Designing a minibinder against a halobacterial thioredoxin domain-containing protein

The chemical problem at this site is how to cover aromatic and aliphatic side chains while satisfying the hydroxyls, amides and backbone groups scattered among them. The target is a thioredoxin domain-containing protein from Halobacteria, and the binder is a helical design of 87 residues.

Target sequence: MTPRKLLTIAVLIAVLGFGYYSMNAAPVLSDHDYTYQGGIEWHEDPDEAIAVAEEQDKPVLVYYWTTWCTYCQEYDDNHYQNDEIRDELDEYVLLAINLDEPGPGASLAAEHEAAYPPQHVIMTADGDELSRLGGYVEEDRFLEELRAGVDSA

Starting binder: RRPPEGFTPEFMWELFSEFMEEVLREDPSLSVREFLREFHRRYAEEYGQEEMSRAIYKALRDERMQRLLRLYRFLRAVVRLLRRLRR

Predicted starting complex, target first:
């Protein structure tokens, strides 16, 4: 067996070994950059958000999102950059729940039947659902629902 | 085409596989996250935004789909290496 054939076989084994390692080593969505939140501060723990909402006597806006969600990116780029929407968001305790993998928000997500991103649910601090927005809606419609939610709370 | 009983795992596997081949041929730079975003964009116009979001969300809970995405990640690495060697 020539030295060149030995090198070729070794390279093939290394490539197959890397492939096997890559296929089994990490979850496919492990490279996370969770910044689709518009540069706004959101709670990520439902119990914390609810406690703050009770203390402040404010409704909760729950935002369900994923890292692969095209329309979540549009909210980050547009809706959450809109000054009127930002002003209305100040009237809410903000809770963001990532749906890429099971996590702290899983029970609330199941209760709200949040089976796809994006979803926005407006609820009272007691957990009573006031309204919801499933999927993408235009900025004007989003603003109207936020204003209506404040009025209902 | 329309799935006869909705977005079964077999139908989603076919869609992901078709898109995977296209991406690897044309743009092997997409991460798994970017792959999924472009997949959703590609098929949401045909099947509806909400229905495709549901189908993707459900598919990602399936171990077979996780294996397919790990295969994509591997093949992406191989194709990118081969393109560098052909320079």
């Amino acid at each position: 067996m020539t030295p060149r054939k030995l090198l070729t076989i070794a390279v093939l084994i290394a490539v197959l070994g890397f492939g096997y390692y890559s296929m089994n080593a990490a979850p496919v969505l492990s490279d996370h950059d969770y910044t689709y939140q518009g540069g706004i501060e959101w709670h990520e723990d439902p119990d914390e958000a609810i406690a703050v909402a009770e203390e402040q006597d404010k409704p909760v806006l729950v935002y369900y999102w994923t890292t692969w969600c095209t329309y979540c990116q549009e909210y980050d780029d547009n809706h959450y950059q809109n000054d009127e929407i930002r002003d209305e968001l100040d009237e809410y305790v903000l809770l963001a729940i990532n749906l890429d993998e099971p996590g702290p928000g899983a029970s609330l997500a199941a209760e709200h039947e949040a089976a796809y991103p994006p979803q926005h649910v407006i609820m009272t601090a007691d957990g009573d659902e006031l309204s919801r927005l499933g999927g993408y809606v235009e900025e004007d419609r989003f603003l109207e629902e936020l204003r209506a939610g404040v009025d209902s709370a | 085409r329309r799935p006869p009983e909705g977005f079964t795992p077999e139908f989603m596997w076919e869609l992901f596989s078709e898109f995977m081949e296209e991406v690897l041929r044309e743009d092997p730079s997409l991460s798994v996250r970017e792959f999924l975003r472009e997949f959703h964009r590609r098929y949401a116009e045909e099947y509806g935004q909400e229905e495709m979001s549901r189908a993707i969300y459900k598919a990602l809970r399936d171990e077979r789909m996780q294996r397919l995405l790990r295969l994509y990640r591997f093949l992406r690495a191989v194709v990118r290496l081969l393109r560098r060697l052909r320079r």

Every structure and binding outcome here is computed rather than measured. Mutations are always in the binder, and each mutant is compared with its parent, the best design so far.

In this model, Arg37→Phe appears to leave the binder better at binding the target. On helix 2, the arginine hydrogen-bonds to target Tyr36 and rests against Trp68. The phenyl ring gives up that bond but covers target Trp68, Cys69, Thr70 and Gln73, suggesting that this patch suits a broad, flat side chain. Binder Arg33 and Gln49 also gain hydrogen bonds. This mutant becomes the parent.

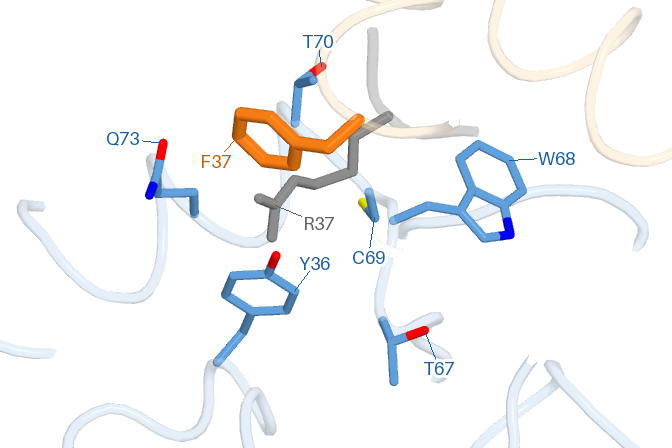
Arg37→Phe beside target Tyr36, Trp68 and Thr70, with the old side chain gray, the new one orange and target residues blue. The close-ups each come from a single predicted structure, whose polar contacts are dashed; the discussion ignores those that don't recur across predictions.

For Phe37→Leu with Arg41→Met, the prediction is that binding worsens. Leucine keeps target Trp68 and Thr70 but misses Cys69 and Gln73, and both newly gained hydrogen bonds disappear. Binder position 41 only grazes the target either way, so the missing ring is the likelier cause.

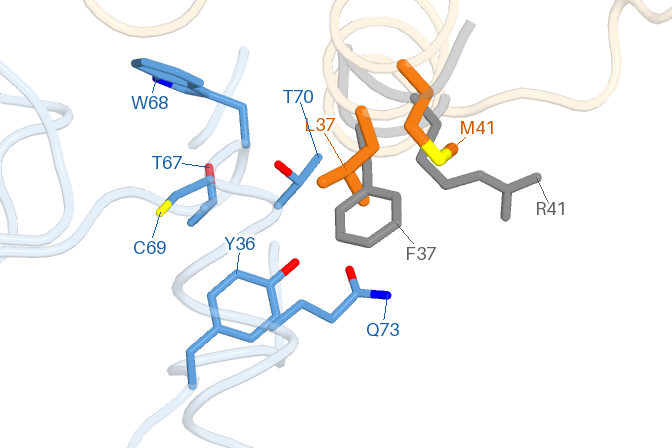
Phe37→Leu and Arg41→Met near target Trp68, Cys69, Thr70 and Gln73.

Predicted affinity after Leu36→Ala and His40→Asn is improved. Alanine lets go of target Leu29 but stays against Trp68. Asparagine preserves histidine's hydrogen bond to target Thr70 and adds one to the Trp68 backbone. A compact amide may fit these polar groups well, though neither helix 2 mutation is tested alone. Both are carried forward.

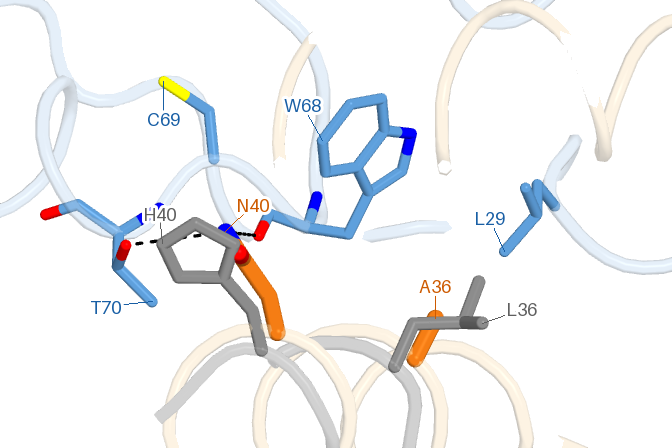
Leu36→Ala and His40→Asn with target Leu29, Trp68 and Thr70.

Ala36→Val with Leu81→Phe gives no appreciable change in modelled binding. Valine meets target Trp68 as alanine does, and position 81 on binder helix 4 makes no lasting contact. Binder Asn40 loses its bond to the target backbone without evident cost. The parent stays.

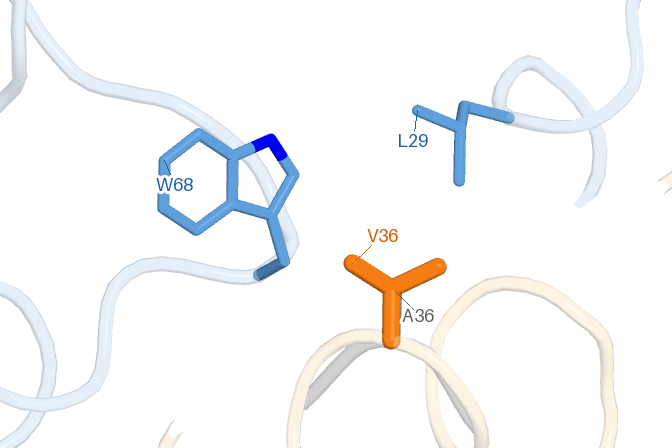
Ala36→Val beside target Leu29 and Trp68.

In this model, Phe37→Ile with Leu69→Tyr appears to leave the binder far worse at binding. In the parent, Phe37 spans the patch around target Trp68, while Leu69 on helix 4 touches target Val28. The mutant cannot be placed reliably, so there are no new contacts to explain the loss.

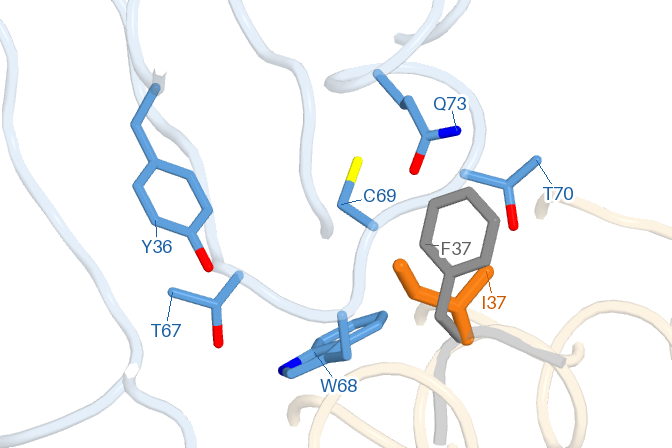
Phe37→Ile with target Tyr36, Trp68 and Gln73.

With Arg70→Val and Arg73→Tyr, computed binding worsens. On helix 4, Arg73 donates hydrogen bonds to the backbone of target Ser22, Ala26 and Pro27, whereas tyrosine merely leans on Val28. The binder shifts, bringing its Val70 against target Phe18, Tyr21 and Ala25. The new nonpolar contacts apparently fail to repay what is lost.

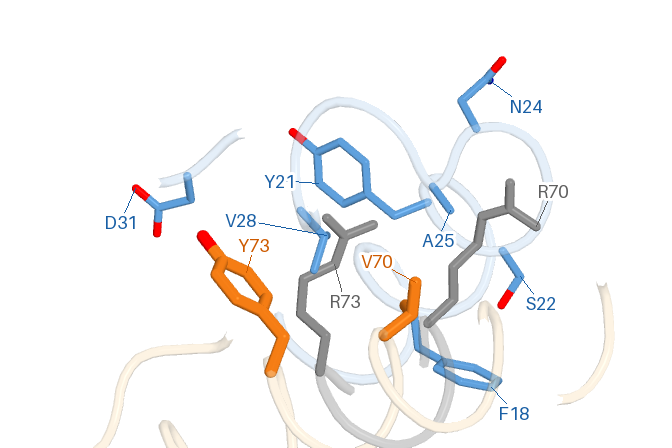
Arg70→Val and Arg73→Tyr among target Phe18, Tyr21, Ser22 and Val28.

Expected affinity after Ile56→Glu is sharply reduced. This helix 3 isoleucine lies against target Trp68, and the mutant has no trustworthy bound arrangement. A plausible reason is the cost of stripping water from a carboxylate beside the largely nonpolar indole.

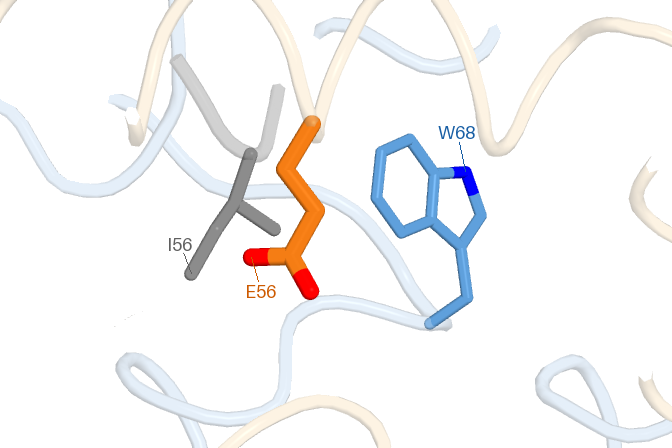
Ile56→Glu next to target Trp68.

Glu50→Arg with Leu71→Lys makes a far worse predicted binder. Arg50 on helix 3 still touches target Tyr116 but lacks glutamate's hydrogen bond to it, and binder Gln49, Arg54 and Arg73 also lose hydrogen bonds. Position 71 on helix 4 only brushes target Met23 before and after. The contacts do not settle which new positive charge is responsible.

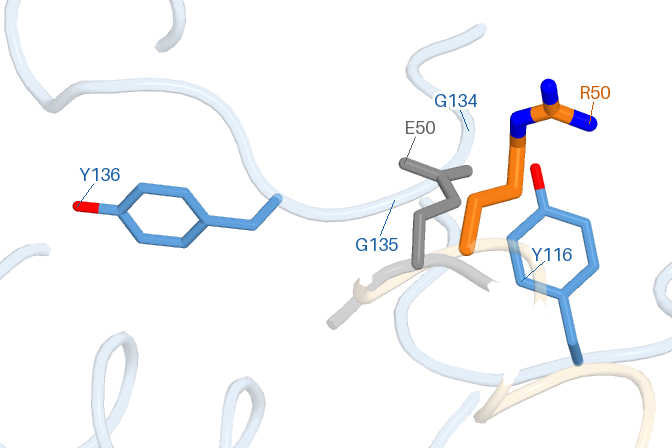
Glu50→Arg near target Tyr116 and Tyr136.

In this model, Ser53→Gly with Arg70→Gln appears to weaken binding. Glycine loses serine's faint contact with target Pro117 and may loosen helix 3. Glutamine keeps target Val28 but no longer reaches Met23, and binder Arg73 loses its bond to target Pro27. Either mutation could contribute.

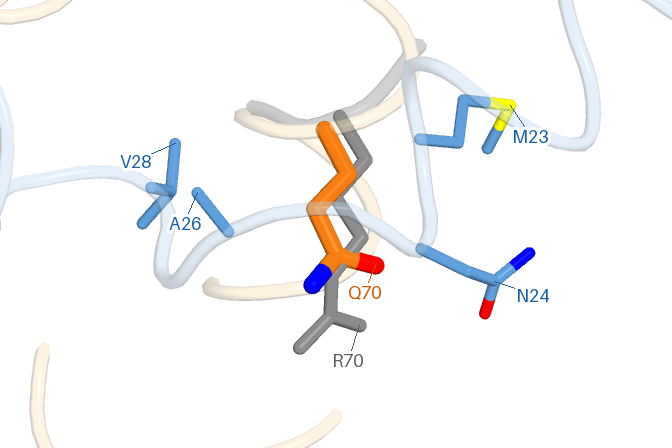
Arg70→Gln with target Met23 and Val28.

For Ala44→Ser, the prediction is that binding holds. Neither side chain at this helix 2 position engages the target consistently, so the added hydroxyl has no obvious partner there. The parent is kept.

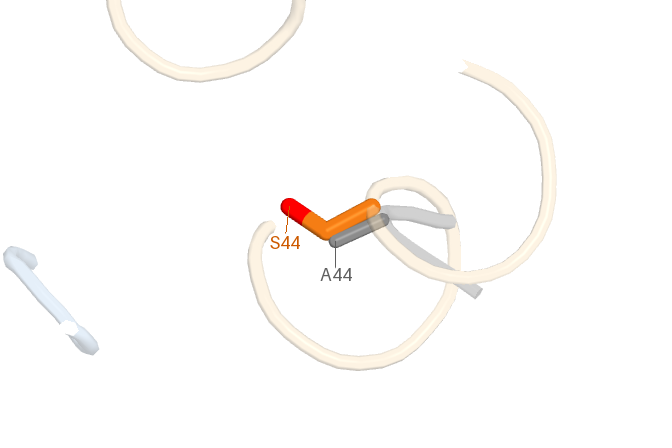
Ala44→Ser, with no target residue close enough to draw.

Modelled affinity after Phe37→Ile and Phe74→Trp is reduced. Of the target patch under Phe37, isoleucine retains only Trp68, and binder Arg33, Asn40 and Arg73 lose hydrogen bonds. Tryptophan bonds to the backbone of target Val15, and helix 4 gains packing nearby. Those gains seem insufficient to offset the poorer coverage by a branched side chain at binder position 37.

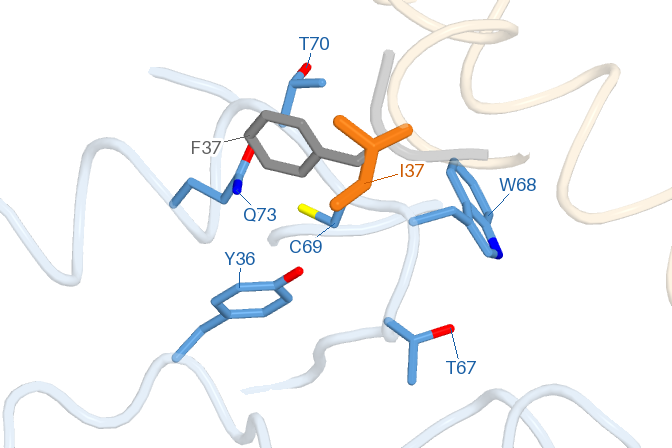
Phe37→Ile beside target Trp68, Cys69 and Thr70.

Asn40→Asp with Ile56→Ala yields a much worse binder in the prediction. Aspartate bonds to target Thr70 but no longer to the Trp68 backbone, consistent with losing the amide's donor group. Alanine still touches target Trp68, though with less nonpolar surface to offer. A partly buried charge, thinner packing or both could explain the drop.

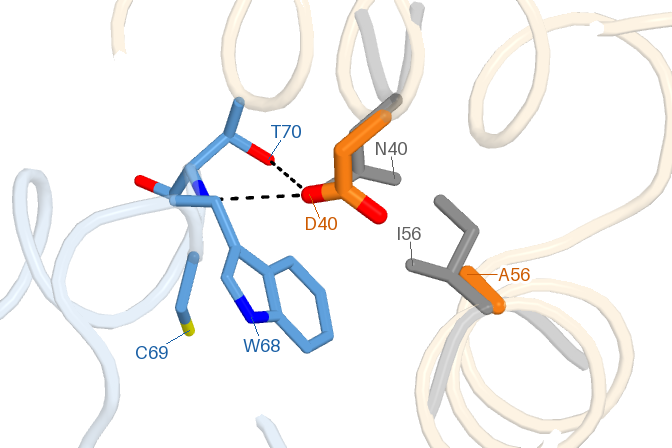
Asn40→Asp and Ile56→Ala around target Trp68, Cys69 and Thr70.

In this model, Arg33→Lys with Leu69→Tyr appears to leave binding weaker. On helix 2, arginine hydrogen-bonds to target Tyr36 and the Thr67 backbone, while lysine turns to salt bridges with target Asp31 and Asp33. Tyrosine keeps leucine's contact with target Val28. The salt bridges may be a poor trade, but the bulkier tyrosine could also be at fault.

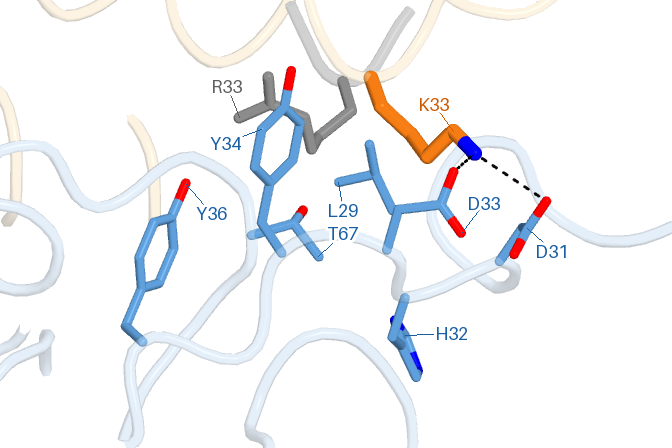
Arg33→Lys among target Asp31, Asp33, Tyr36 and Thr67.

With Phe74→His, computed binding holds. Histidine keeps target Gly19 but drops Tyr20 and Met23, and binder Arg33 and Arg73 lose bonds to the target backbone. The phenyl ring's packing here probably contributes little. The parent is unchanged.

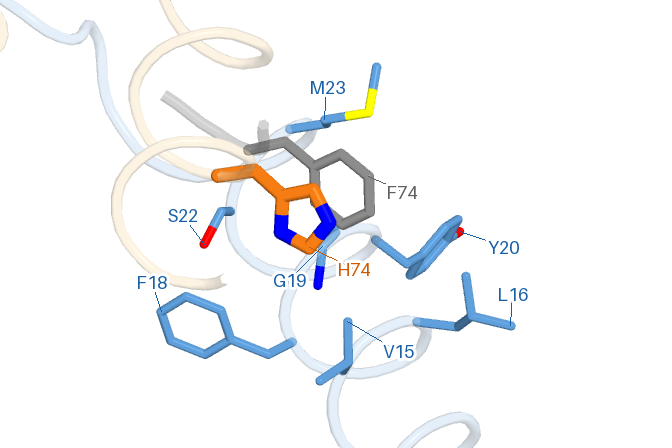
Phe74→His near target Gly19, Tyr20 and Met23.

Predicted affinity after Ala44→Ser and Ser53→Thr is improved. Where Ser53 only skims the target, threonine settles against its Trp68 and Pro117. Binder Gln49 gains a hydrogen bond to target Glu74, and binder Glu50 loses its bond to target Tyr116 while its backbone gains one to Tyr71. Since Ala44→Ser alone is neutral, threonine's extra methyl, perhaps filling a small gap, is the likely source. This double mutant becomes the parent.

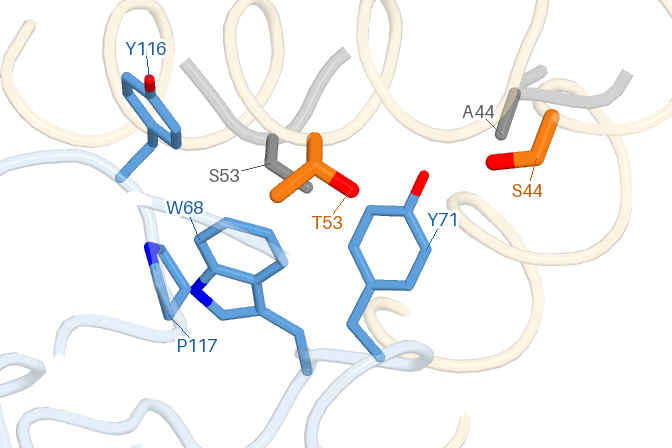
Ser53→Thr and Ala44→Ser with target Trp68, Tyr71, Tyr116 and Pro117.

Phe37→Trp with Tyr57→Leu gives a far worse modelled binder. Despite its size, tryptophan reaches only target Trp68 and Thr70. On helix 3, leucine keeps target Trp68, Leu99 and Ala115 but loses tyrosine's reach to Tyr116 and Pro117. The recently gained bonds to target Glu74 and Tyr71 also go. Shape may matter at both positions.

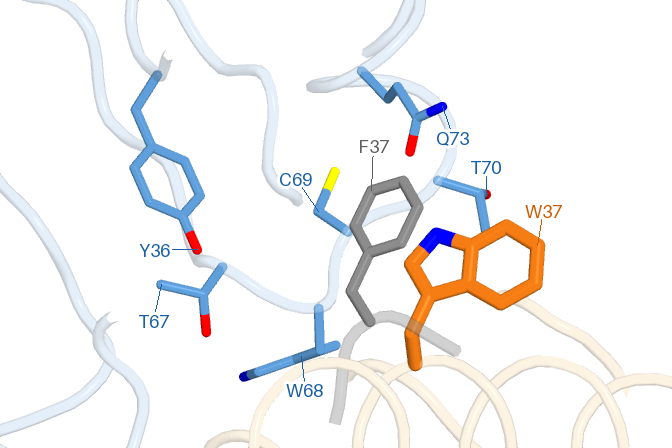
Phe37→Trp beside target Tyr36, Trp68 and Thr70.

In this model, Glu50→Arg with Leu85→Ile appears to leave binding no better or worse. Arg50 keeps the backbone bond to target Tyr71 and adds one to the target's Tyr136 backbone, while binder position 85 has no stable contact. This parent has no Glu50 bond to target Tyr116 to lose, which may explain the contrast with the earlier Arg50 mutant, as may the absence of Leu71→Lys. Neither mutation is kept.

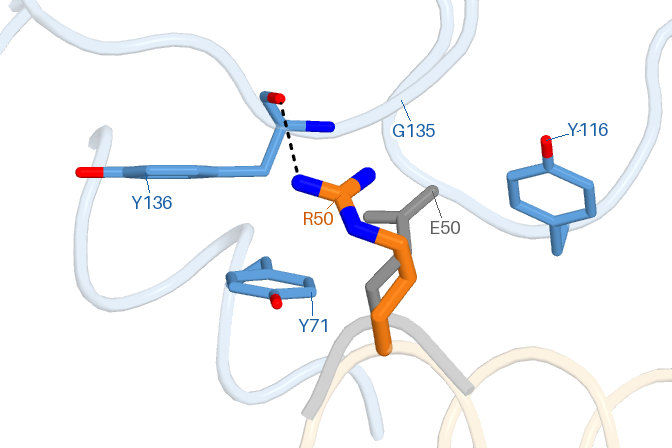
Glu50→Arg with target Tyr71, Tyr116 and Tyr136.

For Phe74→Ser, binding is expected to hold. In this parent the ring only grazes target Met23, and serine is similarly marginal beside Gly19 and Ser22, so there seems little to lose. The parent stays.

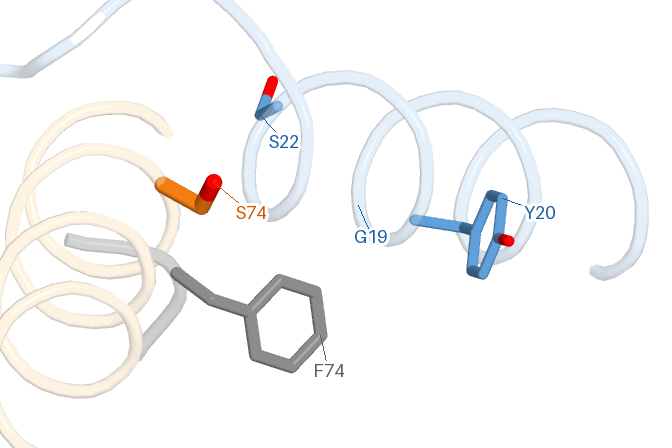
Phe74→Ser near target Gly19, Tyr20 and Ser22.

The best design overall carries Leu36→Ala, Arg37→Phe, His40→Asn, Ala44→Ser and Ser53→Thr. It is predicted to bind far better than the start, with a confidently modelled interface.

Final binder: RRPPEGFTPEFMWELFSEFMEEVLREDPSLSVREFAFEFNRRYSEEYGQEEMTRAIYKALRDERMQRLLRLYRFLRAVVRLLRRLRR

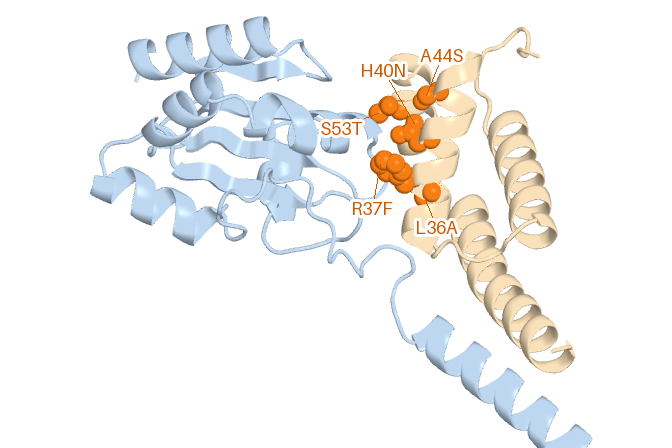
The final complex, with the target pale blue, the binder pale orange and side chains that differ from the start as orange spheres.

The predictions favor a binder that surrounds target Trp68 with closely fitting, uncharged side chains. That means phenylalanine at binder position 37, a small residue at 36, threonine at 53, isoleucine at 56 and tyrosine at 57, with the untested Leu60 alongside. Around this core they favor hydrogen-bond donors that reach the target backbone, namely binder Arg33, Asn40 and Arg73, while binder Leu69 and Arg70 cover target Val28. Much of this rests on double mutants, so individual preferences are tentative.

Binder positions 44, 74, 81 and 85 look tolerant of the substitutions tried. The models argue against putting a negative charge at 56, replacing Phe37 with an aliphatic residue or a larger ring, and trading the arginines' bonds to the target backbone for peripheral packing or salt bridges.